Engineer: A tryptophan, the only one in the target, lies on a helix at the binding site. The target is a head-tail connector protein from Dubosiella, possibly just one domain of it, and the binder is a nanobody, numbered sequentially along its chain.

Target: MTPDEKYLDLLKSDLQRSGRNDQDEYLQELIEAAKEEIKGYGVKYTDSSDYTSVLVSYASFLFRSRAEMNYDRTMPRHLDRRIKQMIWKQVRDDE

Starting nanobody: DVQLVESGGGSVQAGGSLRLSCAASGRTSDLAVLAWFRQAPGKEREFVVAIFRKSGSISYADSVKGRFTISVDNAKDTVYLQMNSLKPEDTAVYYCAAIRPVPDSDDVELYWGLGTQVTVSS

How do they meet?

Analyst: Every structure and binding outcome here is computed, and none is measured. The binder's framework and CDR2 meet the target helix carrying Lys84, Ile87, Trp88 and Val91. CDR3 runs along the target from Lys39, near the end of another helix, through the loop from Gly42 to Tyr45.

Engineer: In CDR2, Ser59 rests against the target's Lys84. What does S59W do?

Analyst: It is a predicted loss. The variant has no reliable pose, so its new contacts are unknown. Tryptophan may be awkwardly large here.

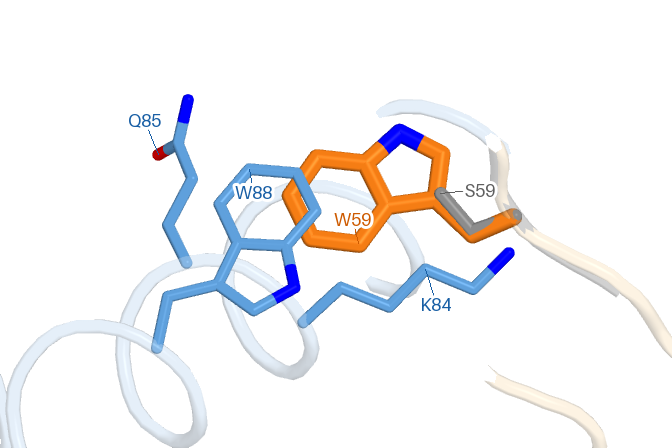
S59W laid onto the earlier design's pose near target Lys84, Gln85 and Trp88, with the old side chain gray, the new one orange and target residues blue. Throughout, dashed lines are the polar contacts of just the one model drawn; only those that persist from model to model count as bonds in the text.

Engineer: Ala32 in CDR1 grazes the target's Gly40, Tyr41 and Gly42. How about A32P?

Analyst: That is inferior to the start by the score, and its placement is uncertain. Proline restricts the backbone and could distort CDR1.

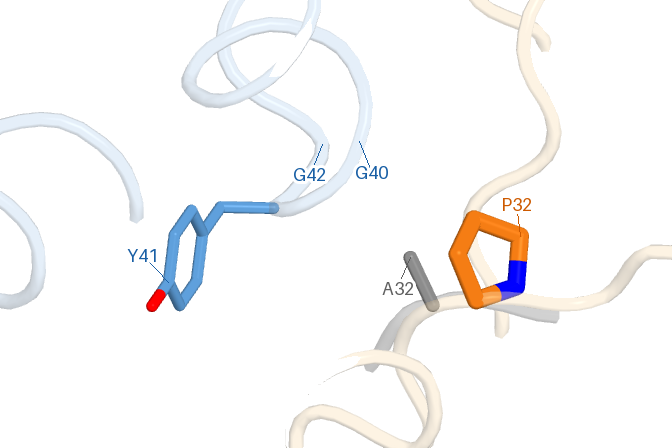
A32P beside target Gly40, Tyr41 and Gly42.

Engineer: And A32I with S105T? In CDR3, Ser105 has a backbone hydrogen bond with the target's Lys39.

Analyst: The pair is predicted to be harmful, with no dependable pose. Both swaps add branching near the backbone, and either could be responsible.

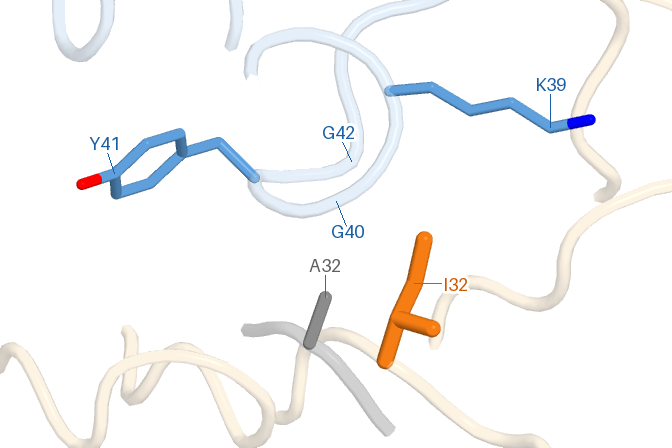
A32I near target Lys39, Gly40, Tyr41 and Gly42.

Engineer: Ile99 in CDR3 lies against the target's Gly42. What about I99H?

Analyst: This variant is less likely to bind, by the model, which cannot place it with confidence. Glycine exposes a flat patch of backbone, which a nonpolar side chain may cover better than a polar ring.

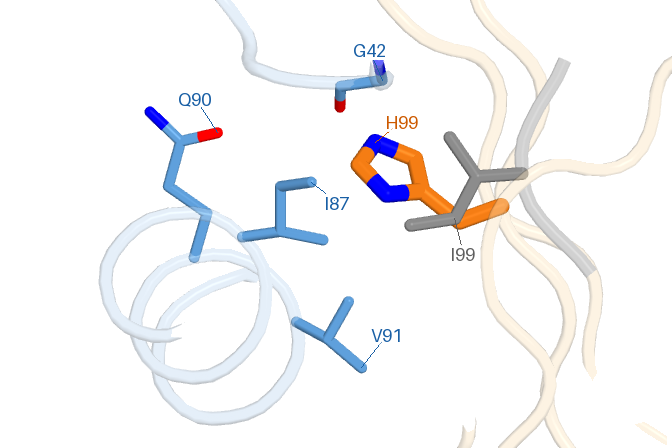
I99H among target Gly42, Ile87, Gln90 and Val91.

Engineer: Take A32L with D107E. Asp107 in CDR3 packs against the target's Lys44 and forms a salt bridge with it.

Analyst: Together they give a predicted loss and an unresolved pose. Glutamate keeps the charge, so its extra length or leucine's bulk could be the trouble.

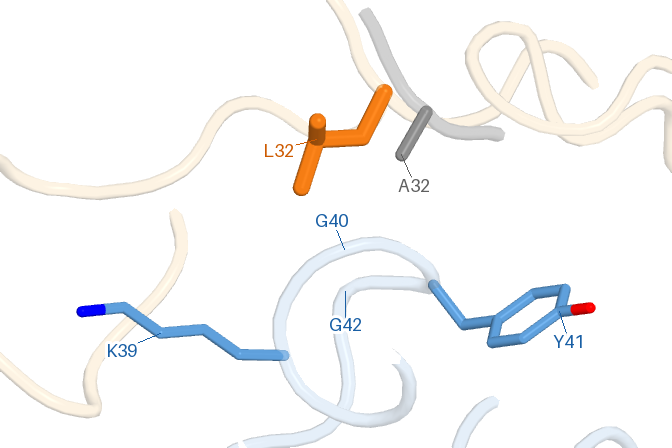
A32L near target Lys39, Gly40, Tyr41 and Gly42.

Engineer: Lys54 in CDR2 pairs with the target's Glu37 and leans on Gly40 and Tyr41, while Val108 in CDR3 covers the target's Gly42 and Lys44. What do K54Y and V108W do together?

Analyst: They are predicted to be harmful, and no trustworthy pose emerges. One removes a salt-bridging charge and the other adds much bulk, but their effects cannot be separated.

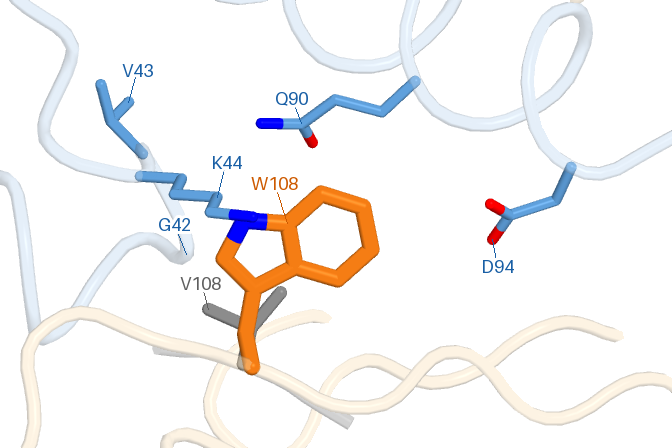
V108W near target Gly42, Val43, Lys44, Gln90 and Asp94.

Engineer: What about V108M alone, at that same contact with Gly42 and Lys44?

Analyst: By the score it is inferior, again without a firm pose. Methionine is nonpolar too, so valine's compact shape may be what suits this loop.

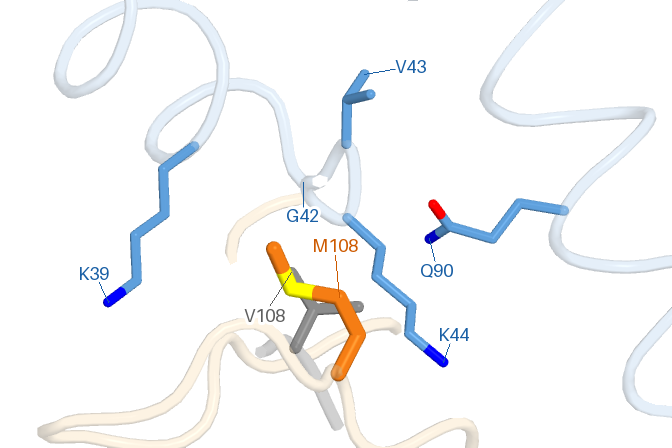
V108M near target Lys39, Gly42, Val43, Lys44 and Gln90.

Engineer: Ser57 in CDR2 just brushes the target's Asp80 and Lys84. How does S57Q fare?

Analyst: The model makes it less likely to bind and leaves its position unclear. Glutamine can form hydrogen bonds, but perhaps reaches too far here.

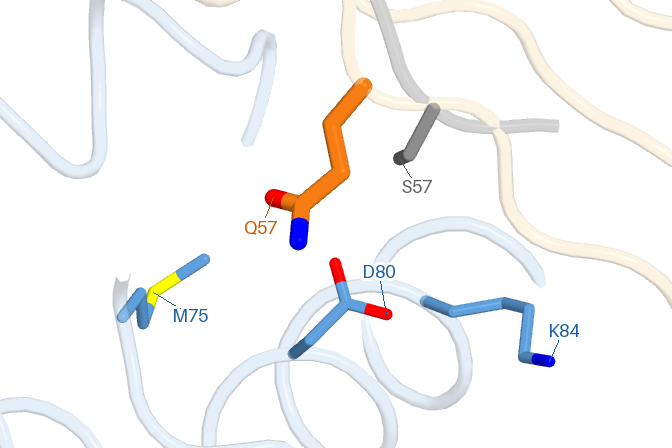
S57Q near target Met75, Asp80 and Lys84.

Engineer: Its neighbor Ile58 hardly meets the target's Lys84. Suppose I58F comes with S105I, at the backbone bond to the target's Lys39.

Analyst: That is a predicted loss, with no credible pose to inspect. Either larger side chain might disturb the shape of its own loop.

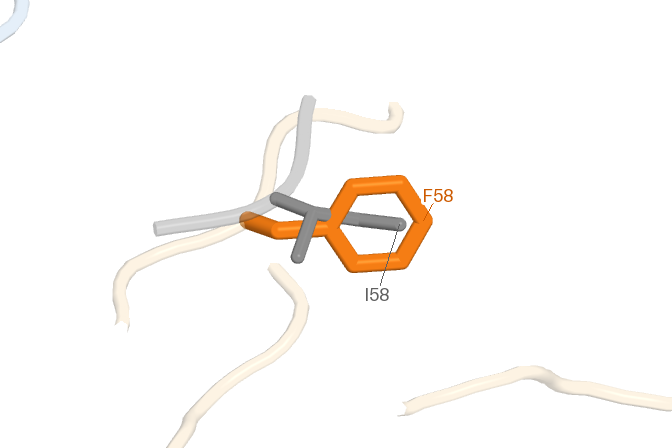
I58F, with no target residue close enough to be drawn.

Engineer: Pro103 in CDR3 makes only glancing contact with the target's Lys39. What does P103W bring?

Analyst: The swap is predicted to be harmful, and the docking is uncertain. Proline may help shape the turn between Val102 and Ser105, which both have backbone hydrogen bonds with that lysine.

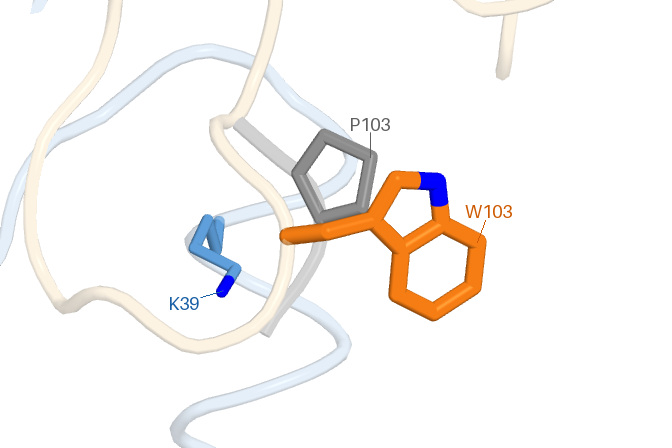
P103W beside target Lys39.

Engineer: How about D107G, where the aspartate pairs with the target's Lys44?

Analyst: It comes out inferior by the score, with no settled pose. Glycine gives up the salt bridge and may also loosen CDR3.

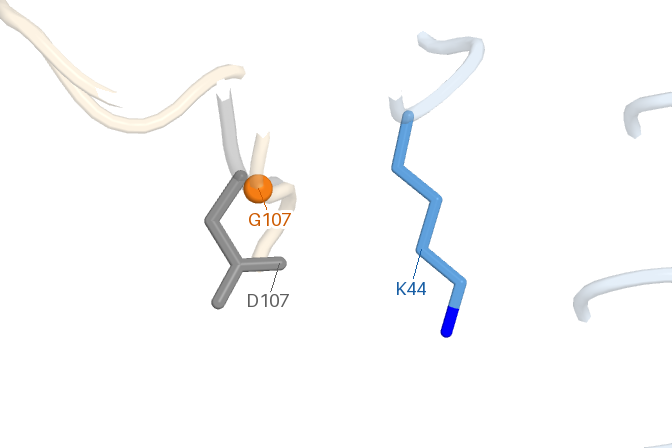
D107G beside target Lys44.

Engineer: And D107L with V108S? Both original residues touch the target's Lys44, and the valine also meets Gly42.

Analyst: The variant is less likely to bind, by the model, and lacks a reliable placement. It loses a charge and a nonpolar contact at once, and either could matter.

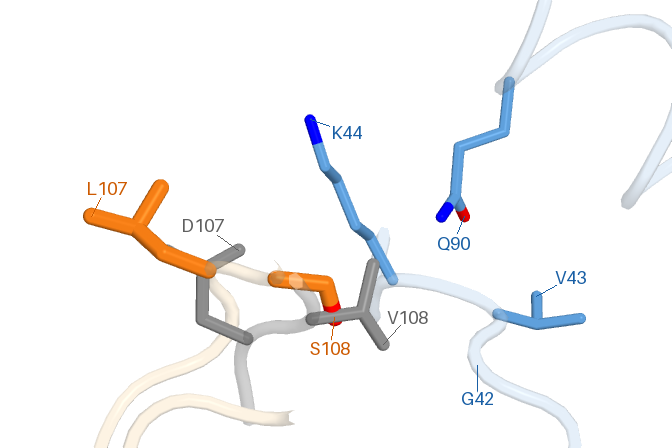
V108S and D107L near target Gly42, Val43, Lys44 and Gln90.

Engineer: What does A32N do at alanine's light contact with the target's Gly40 to Gly42?

Analyst: It gives a predicted loss and no clear pose. Polar and nonpolar replacements alike appear in losing variants, which suggests little room here, although only proline and asparagine appear alone.

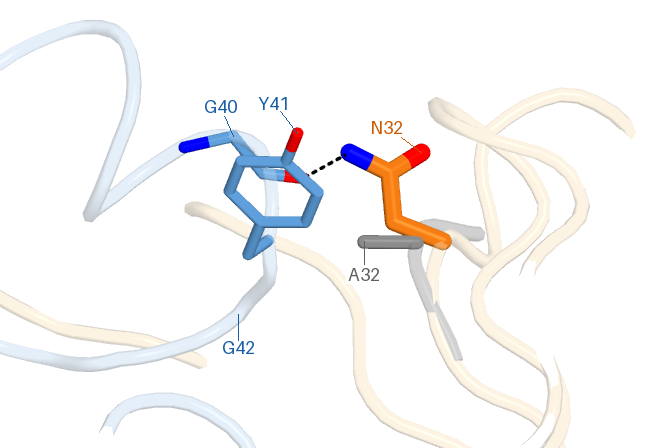
A32N beside target Gly40, Tyr41 and Gly42.

Engineer: D107K reverses the charge facing the target's Lys44. What follows?

Analyst: It is predicted to be harmful, so the starting design remains the current lead. The pose is uncertain, but two lysines plausibly repel, and every variant lacking the aspartate has fallen behind.

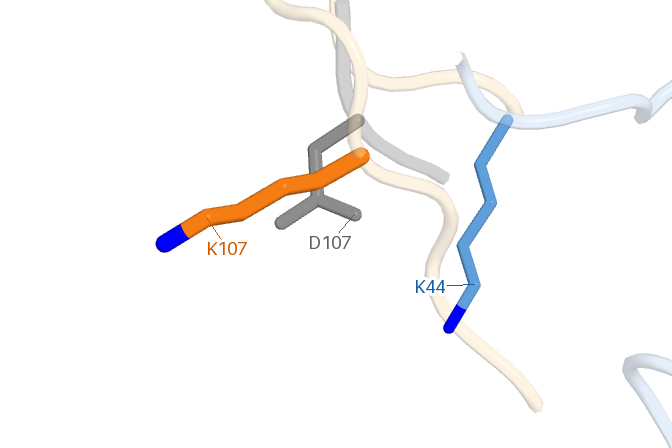
D107K beside target Lys44.

Engineer: Phe52 in CDR2 sits against the target's Lys84 and Ile87. What about F52Y?

Analyst: That is a large predicted gain, and the variant becomes the current lead. Tyr52 packs against the same two residues, so those contacts do not explain the jump. Tyrosine keeps the ring and adds a hydroxyl, which may suit a surface mixing polar and nonpolar groups.

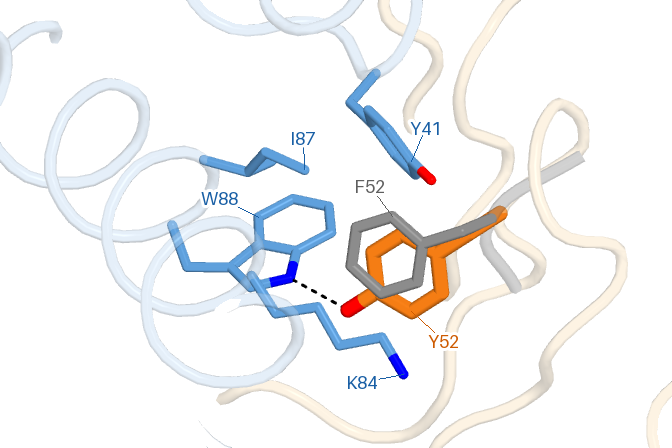
F52Y among target Tyr41, Lys84, Ile87 and Trp88.

Engineer: In the current lead, Ser57 hydrogen-bonds to the target's Lys84, and Leu110 in CDR3 contacts the target's Val91 and Asp94. What do S57A and L110V do?

Analyst: The pair is far inferior by the score, and cannot be placed reliably. Alanine lacks the bonding hydroxyl and valine has less reach, so both are suspects.

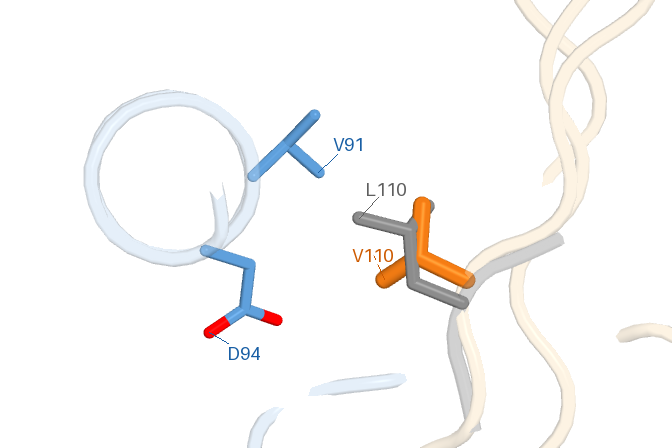
L110V near target Val91 and Asp94.

Engineer: Val33 in CDR1 rests on the target's Ile87, and Ser59 now hydrogen-bonds to the target's Lys84. How about V33Y with S59K?

Analyst: This variant is much less likely to bind, by the model, and has no convincing pose. Tyrosine may crowd the helix, or the new lysine may repel Lys84.

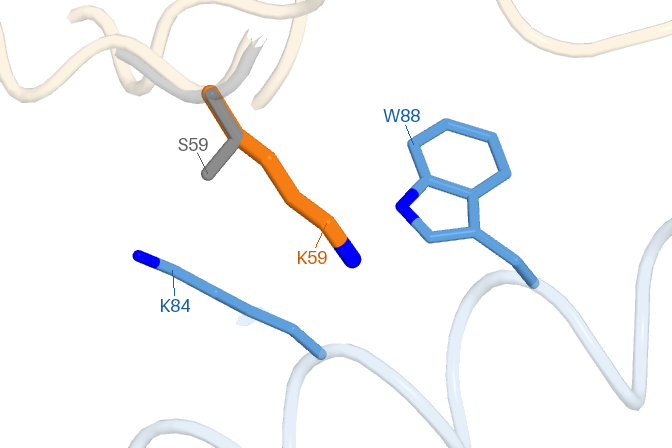
S59K laid onto the earlier design's pose near target Lys84 and Trp88.

Engineer: Consider V33N, at that contact with Ile87, together with D106L. Asp106 in CDR3 packs against the target's Tyr45, and their backbones share a hydrogen bond.

Analyst: The pair is predicted to be helpful and joins F52Y in the current lead. Asn33 hydrogen-bonds to the backbone of the target's Tyr41 and packs against Ile87 and Trp88. Leu106 keeps both Tyr45 contacts and adds the target's Lys35. Elsewhere, the binder's Glu44 gains a salt bridge to the target's Arg92, while Asp107 loses its bridge to Lys44, so that pairing seems dispensable here. Asparagine may satisfy an exposed backbone group, and leucine may suit the tyrosine ring and lysine's carbon chain, but neither can take sole credit.

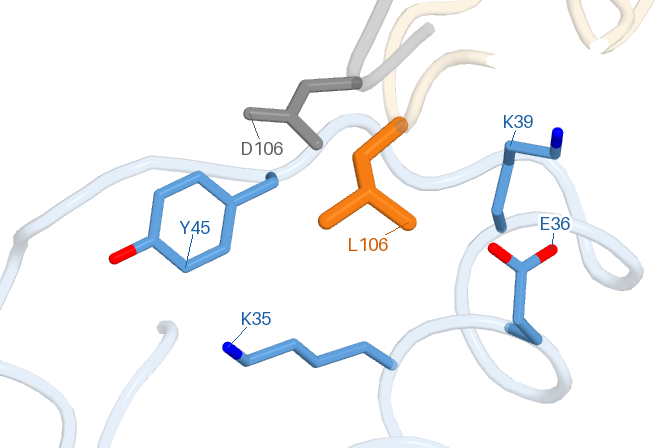
D106L near target Lys35, Glu36, Lys39 and Tyr45.

Engineer: Ser59 now only skims the target's Lys84. What does S59W do in this setting?

Analyst: It is a predicted loss against the current lead. Trp59 packs against the target's Arg81 and Lys84, and the binder's Leu110 regains the target's Asp94, but the bridge from Glu44 to the target's Arg92 disappears. The ring can evidently be accommodated, though its bulk may shift the binder at a cost elsewhere.

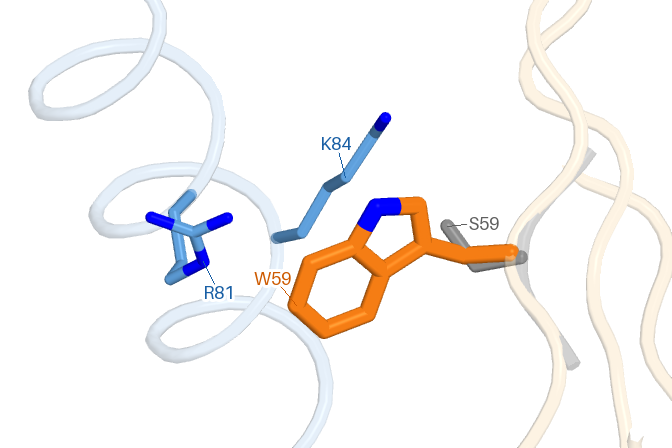
S59W beside target Arg81 and Lys84.

Engineer: Which design comes out best overall?

Analyst: The one carrying V33N, F52Y and D106L. It is far superior to the start by the score, and its predicted interface is moderately confident.

Its sequence: DVQLVESGGGSVQAGGSLRLSCAASGRTSDLANLAWFRQAPGKEREFVVAIYRKSGSISYADSVKGRFTISVDNAKDTVYLQMNSLKPEDTAVYYCAAIRPVPDSLDVELYWGLGTQVTVSS

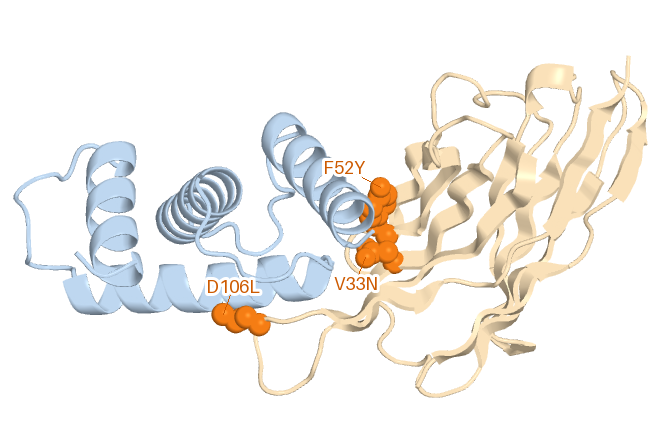
The final complex, with the target pale blue, the binder pale orange and the side chains that differ from the start as orange spheres.

Engineer: So what does this target want from a binder?

Analyst: The predictions favor enclosing the target's Trp88 with aromatic and compact side chains, here the binder's Asn33, Ala35, Phe37, Phe47, Ala50, Tyr52 and Ile99. Tyrosine at 52 is the only gain traced to a single swap, and in the final design it also hydrogen-bonds to Trp88. The binder's Leu110 and Trp112 give the target's Val91 nonpolar cover, and a small polar Ser57 bonds to the target's Lys84.

Along the target's Lys39 to Tyr45, they favor backbone hydrogen bonds from the binder's Val102, Ser105 and Leu106, with Ile99 and Val108 over Gly42. Asparagine at 33 and leucine at 106 are supported as a pair. The binder's Lys54, Glu44 and Arg45 supply opposite charges to the target's Glu37, Arg92 and Glu95, respectively.

The predictions discourage larger side chains at binder positions 32, 57, 59 and 108, histidine at 99, tryptophan in place of Pro103, and replacing Asp107, especially with a positive charge. Most of those variants lack a reliable pose, so the reasons for avoiding them remain inferences.